# Mutating a minibinder against a Methylobacterium DUF6894 domain-containing protein

Target sequence: MPVERYRFHCTDGEHAVIDRTGRWVRNPELIWSHAERVAREVMDSCGSQLDWSEWIVDIHDSKGRRAGMLNFTDVRDERQAA

Starting binder sequence: MKDFEIVKLEKNKGFYVYRDNIELIYIRSLRKLSKEELEEVEEYAKKLIEKAEKLAKKKGKKLIVLYHVSKEEGYFFLLIEIED

Here is the predicted structure of the unmutated complex.
Amino acid sequence: MPVERYRFHCTDGEHAVIDRTGRWVRNPELIWSHAERVAREVMDSCGSQLDWSEWIVDIHDSKGRRAGMLNFTDVRDERQAA
Amino acid sequence: MKDFEIVKLEKNKGFYVYRDNIELIYIRSLRKLSKEELEEVEEYAKKLIEKAEKLAKKKGKKLIVLYHVSKEEGYFFLLIEIED
Repeated sequence: MPVERYRFHCTDGEHAVIDRTGRWVRNPELIWSHAERVAREVMDSCGSQLDWSEWIVDIHDSKGRRAGMLNFTDVRDERQAA
Repeated sequence: MKDFEIVKLEKNKGFYVYRDNIELIYIRSLRKLSKEELEEVEEYAKKLIEKAEKLAKKKGKKLIVLYHVSKEEGYFFLLIEIED
């Protein structure tokens, strides 16, 4: 059973990708792997050549409280890591 | 099917605002807000929520509202979404 719905908004302070769907997360430690996936998907979908250096994943819990932050610059490509 | 859209945030008195009509509204503080700034954005948020409730009811659509204020941190967040 899902425990809590987290939202993974992305922003550089001037622009945002608003997470309208969210992800149900049972183990809170998994929010970090979800955030990494969201960052990769955003960069791939919106243009991997763009300057993402100021972007973060702004993670919110089900009540809109801040649950964490992940810099896009800290995200690794899983295909290369395999 | 593109699930991601980059939107431009409008800076307004210490908080960032995105607004696609009343159907998608995203507001967050960009720095610690003063007591006066929090009162102002909360009053603005109440008006937006009321309008969204009326619109969602009129259209028979689902309304999502996430609203968080921390007076200690001077933090504000609002997400309004009207879904099919």

The 84-residue binder lays its sheet across target Arg7, His9, Ile18, Arg20 and His60. Its first strand pairs with the backbone of target Glu14 and Ala16, while binder Phe4 and Ile6 reach a target helix. All structures and binding effects here are computed, not measured, and may be mistaken. Each mutant alters the baseline, the best binder so far.

## 1. p.Arg28His

Binder Arg28, on the third strand, forms a salt bridge with target Asp58. The mutant ranks higher and becomes the baseline. Histidine rests against target Thr11 and hydrogen-bonds to the Gly13 backbone, suggesting that a compact polar ring fits better than a long, flexible cation.

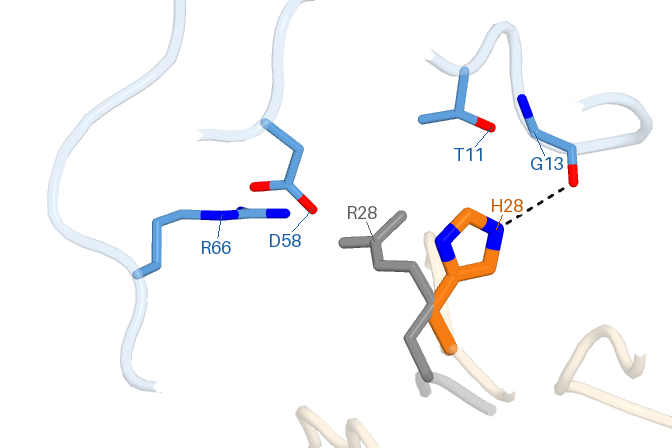
Close-up of p.Arg28His, with the old side chain gray, the new one orange, and target Thr11, Gly13, Asp58 and Arg66 blue. The close-ups each come from a single predicted structure, whose polar contacts are dashed; the discussion ignores those that don't recur across predictions.

## 2. p.Leu24Ser, p.Leu30Lys, p.Phe77Ile

Binder Leu24 touches target Arg20, Leu30 touches Gly13, and Phe77 covers His60 and Gly64. The combination is predicted to be strongly deleterious. Lys30 gains a salt bridge to target Glu54, but Ser24 hardly reaches Arg20 and Ile77 loses Gly64. Reduced packing probably outweighs the new charge pair.

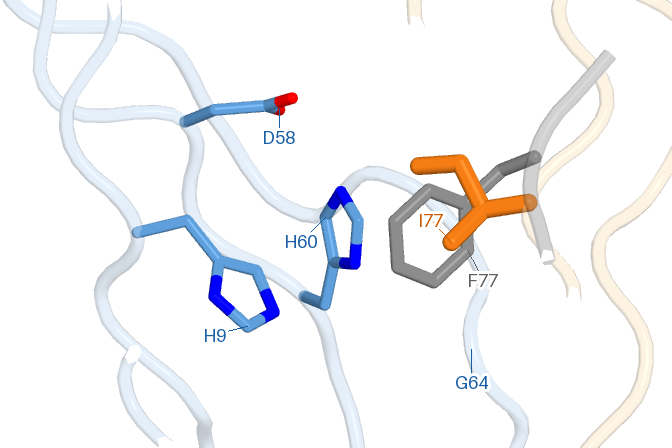
Close-up of p.Phe77Ile with target His9, Asp58, His60 and Gly64.

## 3. p.Ile22Leu, p.His28Arg, p.Leu63Val

Binder His28 contacts target Thr11 and Gly13; Ile22 and Leu63 have no stable partners on the target. This mutant ranks lower. Arginine recovers the bridge to target Asp58 at the expense of histidine's contacts, the likely cost given mutant 1.

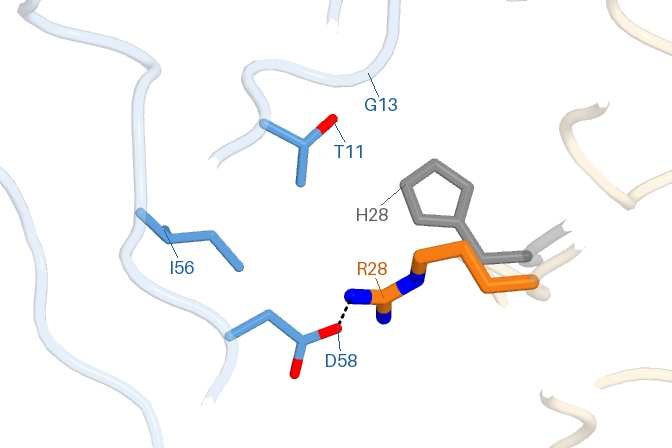
Close-up of p.His28Arg with target Thr11, Gly13, Ile56 and Asp58.

## 4. p.Phe4Pro, p.Leu66Ala, p.Tyr75Phe

Binder Phe4 nestles against target Val17, Glu41, Val42 and Ser45. Leu66 meets target Arg7 and Lys63, while Tyr75 grazes Asp58, His60 and Arg66. The predicted effect is deleterious. Phe75 leans on target Arg66, but Pro4 gives up Val17 and Glu41, and Ala66 loses Arg7. The smaller side chains may cover too little surface.

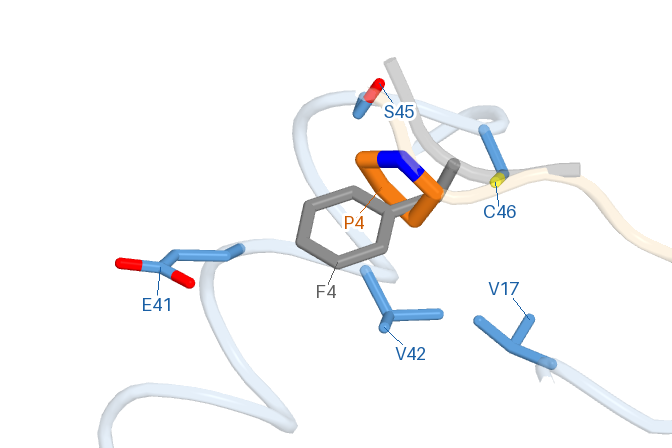
Close-up of p.Phe4Pro with target Val17, Glu41, Val42, Ser45 and Cys46.

## 5. p.Leu9His, p.Phe77Thr, p.Glu81Ala

Binder Leu9 pairs with the target Glu14 backbone and touches His15 and Ala16. Phe77 covers target His60 and Gly64, and Glu81 forms a salt bridge with Arg20. The mutant ranks far lower. Its placement on the target is too uncertain to assign contacts or blame any one mutation.

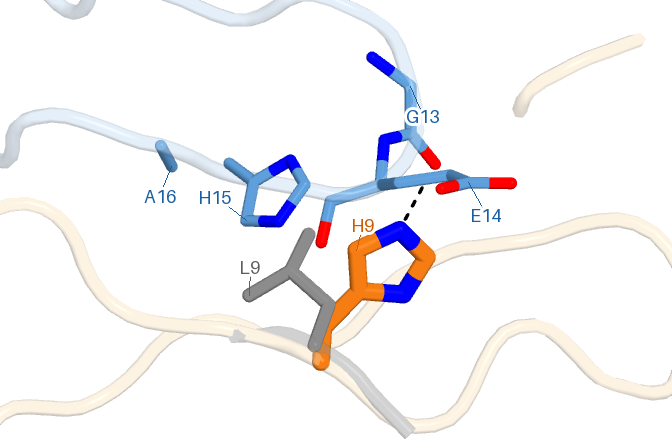
Close-up of p.Leu9His with target Gly13, Glu14, His15 and Ala16.

## 6. p.Leu66Glu, p.Tyr67Glu, p.Leu79Phe

Binder Leu66 and Leu79, on neighboring strands, both touch target Arg7; Leu66 also meets Lys63, which Tyr67 only brushes. The set is predicted to be beneficial and is carried forward. Glu66 forms a salt bridge with target Arg7, Phe79 spans Arg7, His9 and Ile18, and Glu67 remains peripheral. Charge pairing and broader packing could both contribute.

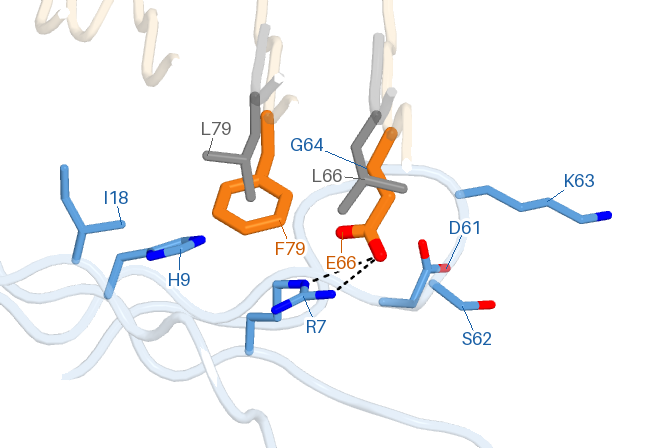
Close-up of p.Leu66Glu and p.Leu79Phe with target Arg7, His9, Ile18 and Asp61 through Gly64.

## 7. p.Tyr44Val, p.Val65Ile, p.Phe77Tyr

Binder Phe77 now lies against target His9, His60 and Gly64, while Tyr44 and Val65 make no lasting target contact. Ranking higher, this mutant becomes the baseline. Tyr77 keeps the ring's packing and adds a hydrogen bond to target His9. That is a plausible cause, though the other mutations could act through the binder's fold.

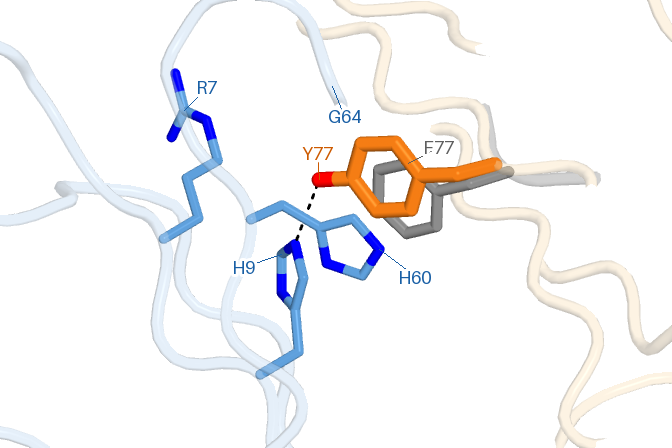
Close-up of p.Phe77Tyr with target Arg7, His9, His60 and Gly64.

## 8. p.Asp3Lys, p.Tyr16Phe, p.Glu53Lys

Binder Tyr16, on the second strand, rests on target Gly13 and Glu14; Asp3 and Glu53 lack steady target contacts. These mutations are predicted to be neutral and are not kept. Phe16 preserves both contacts, so the hydroxyl seems dispensable.

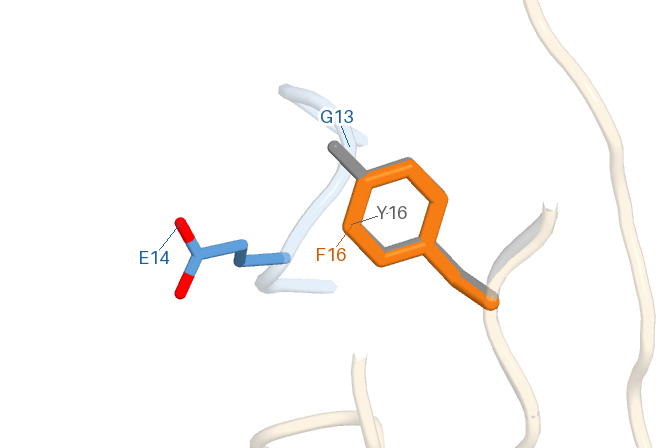
Close-up of p.Tyr16Phe with target Gly13 and Glu14.

## 9. p.Lys8Arg, p.His28Phe, p.Phe79Ser

Binder Lys8 forms a salt bridge with target Glu14, His28 hydrogen-bonds to Thr11 and Gly13, and Phe79 spans Arg7, His9, Ile18 and Arg20. The result ranks much lower. Arg8 loses the bridge, Phe28 cannot make histidine's hydrogen bonds, and Ser79 scarcely reaches even target Arg7. Any of these losses could matter.

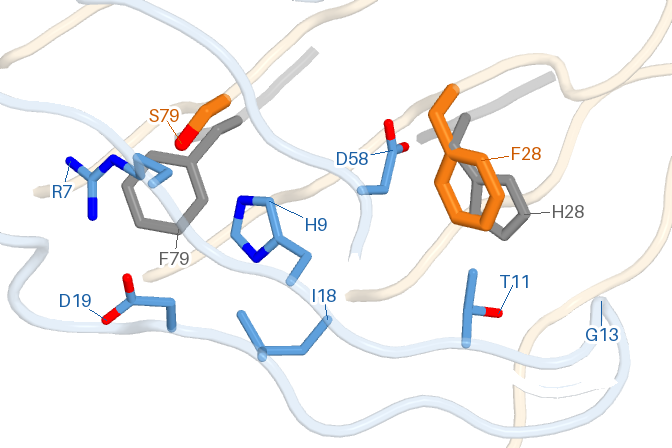
Close-up of p.Phe79Ser and p.His28Phe with target Arg7, His9, Thr11, Gly13, Ile18, Asp19 and Asp58.

## 10. p.Lys8Ala, p.Tyr75Pro, p.Tyr77Glu

Binder Lys8 pairs with target Glu14, while Tyr75 and Tyr77 hydrogen-bond to His60 and His9, respectively. A strongly deleterious effect is predicted. Ala8 loses the salt bridge, and Pro75 loses contact and may distort its strand. Glu77 hydrogen-bonds to target His60 but sits near Asp58, whose negative charge probably repels it.

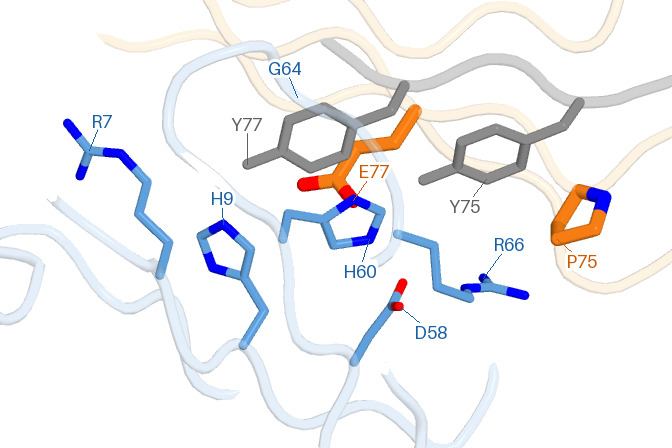
Close-up of p.Tyr77Glu and p.Tyr75Pro with target Arg7, His9, Asp58, His60, Gly64 and Arg66.

## 11. p.Asp3Lys, p.Asn12Tyr, p.Glu50Lys

Binder Asp3 and Asn12 lie in loops and Glu50 in the helix, none in steady contact with the target. The mutant ranks about level with the baseline, which stays. The replacements find no partners either, probably explaining the indifference.

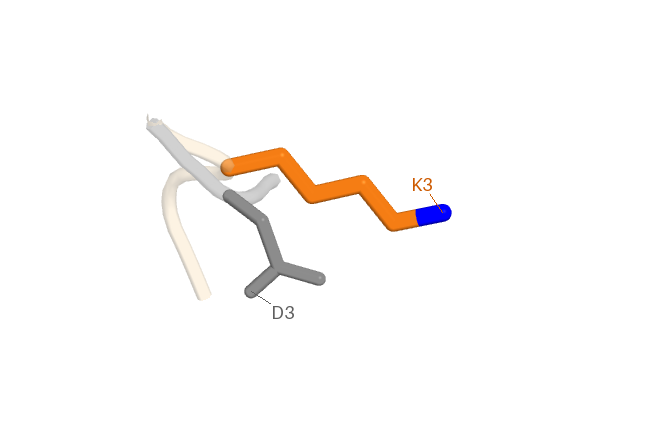
Close-up of p.Asp3Lys, with no target residue near enough to draw.

## 12. p.Lys8Arg, p.Glu66Phe, p.Tyr77Ile

Binder Lys8 and Glu66 form salt bridges with target Glu14 and Arg7, while Tyr77 contacts His9, His60 and Gly64. This combination ranks far lower. Both bridges vanish, Phe66 lies against target Ser62 and Gly64, and Ile77 touches only His60 and Arg66. Nonpolar bulk seems a poor substitute for the lost polar interactions.

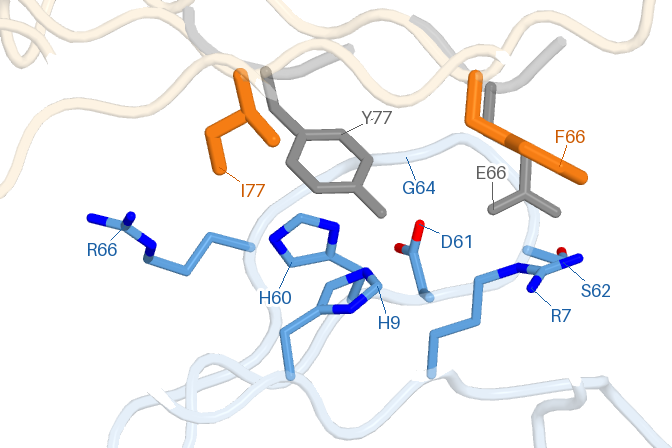
Close-up of p.Glu66Phe and p.Tyr77Ile with target Arg7, His9, His60, Asp61, Ser62, Gly64 and Arg66.

## 13. p.Arg19Val, p.Leu30Lys, p.Ile49Lys

Binder Leu30, in a loop, skims the target around Asp12 and Gly13; Arg19 and Ile49 have no stable target contacts. The predicted effect is neutral, leaving the baseline unchanged. Lys30 bonds to the target Asp12 backbone and pairs with Glu54, but binder Ser29 and Phe79 lose contacts, perhaps offsetting this. Lysine here is therefore unlikely to explain mutant 2's drop.

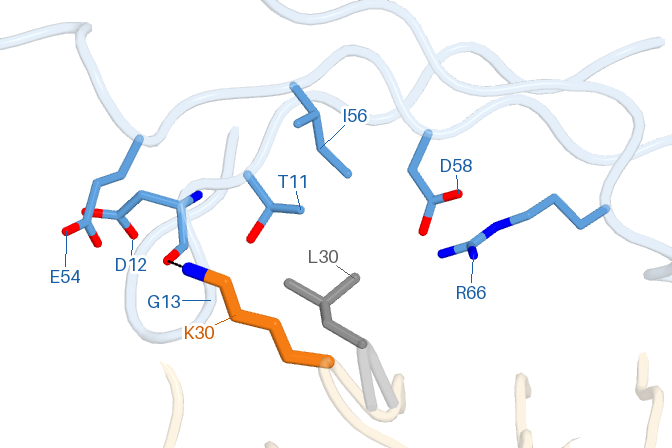
Close-up of p.Leu30Lys with target Thr11, Asp12, Gly13, Glu54, Ile56, Asp58 and Arg66.

## 14. p.Tyr18Lys, p.His68Asp, p.Glu81Ile

Binder Tyr18 touches target Ile18, His68 rests on Gly64 and Arg65, and Glu81 pairs with Arg20. The mutant ranks lower. Lys18 still touches target Ile18, and Asp68 trades Gly64 for a hydrogen bond to the Arg66 backbone. Ile81 cannot form a salt bridge, one possible source of the decline.

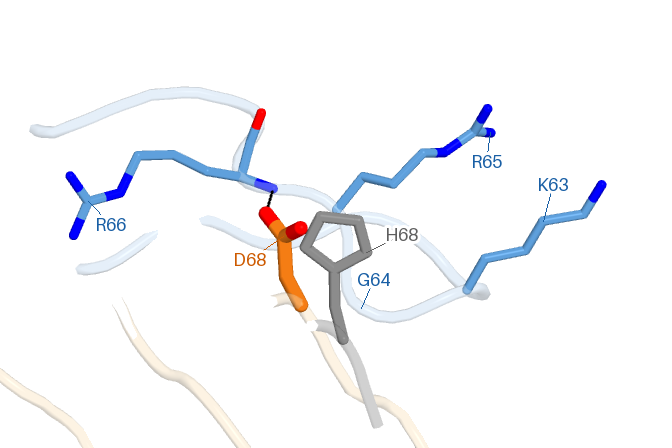
Close-up of p.His68Asp with target Lys63, Gly64, Arg65 and Arg66.

## 15. p.Glu5Asp

Binder Glu5, in the N-terminal loop, only grazes target Ala16 and Val17. The mutation is predicted to be neutral and is not adopted. Aspartate keeps the charge and the marginal contact, so length apparently matters little here.

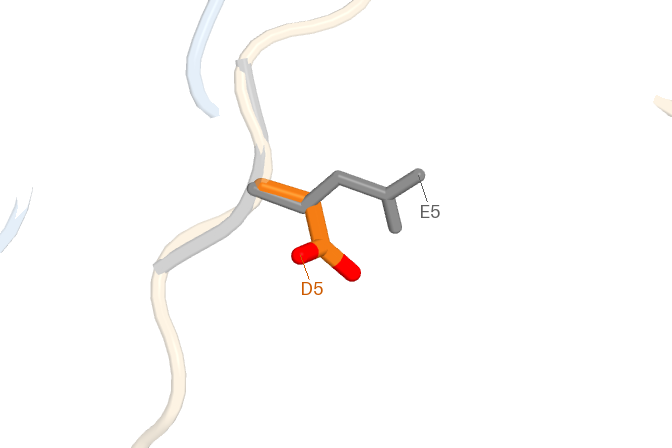
Close-up of p.Glu5Asp, with no target residue close enough to show.

## 16. p.Tyr26His

Binder Tyr26, on the third strand, packs against target His9, Ala16 and Ile18. This single mutation ranks far lower and is discarded. Histidine retains only target Ile18, and binder Val7 and Tyr16 also lose contacts. The larger ring probably fills this patch and helps seat its neighbors.

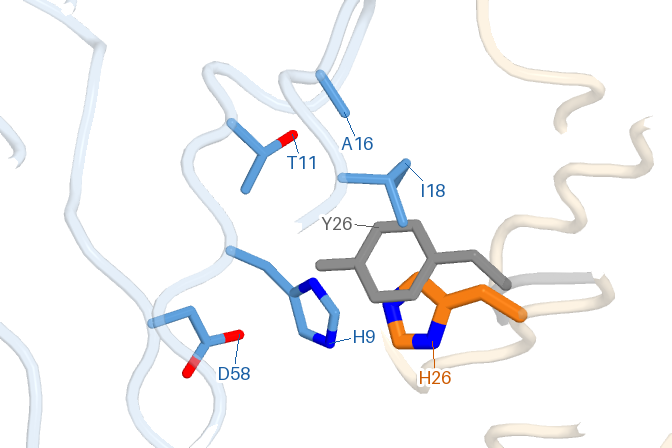
Close-up of p.Tyr26His with target His9, Thr11, Ala16, Ile18 and Asp58.

## Final design and target preferences

Mutant 7 is the overall best, accumulating the mutations of mutants 1, 6 and 7. It ranks far higher than the start, with a confidently predicted interface.

Final binder sequence: MKDFEIVKLEKNKGFYVYRDNIELIYIHSLRKLSKEELEEVEEVAKKLIEKAEKLAKKKGKKLIIEEHVSKEEGYFYLFIEIED

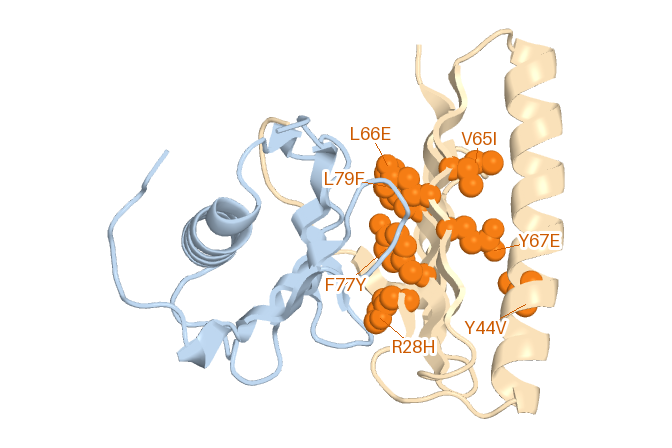
The final complex, with the target pale blue, the binder pale orange and side chains that differ from the start as orange spheres.

The predictions favor large aromatics around target His9, Ile18 and His60: binder Tyr26, Tyr77 and Phe79. They also favor a compact hydrogen-bonding histidine at binder position 28, near target Thr11 and Gly13. Only positions 26 and 28 have effects isolated by single mutations; the other preferences are inferred from combinations.

Around this center, favored designs match charges, pairing binder Lys8, Glu66 and Glu81 with target Glu14, Arg7 and Arg20. They retain the backbone pairing of binder Val7 and Leu9, and Phe4 against the target helix. The models argue against shrinking the central rings, breaking those salt bridges, or putting an acid at binder position 77 near target Asp58.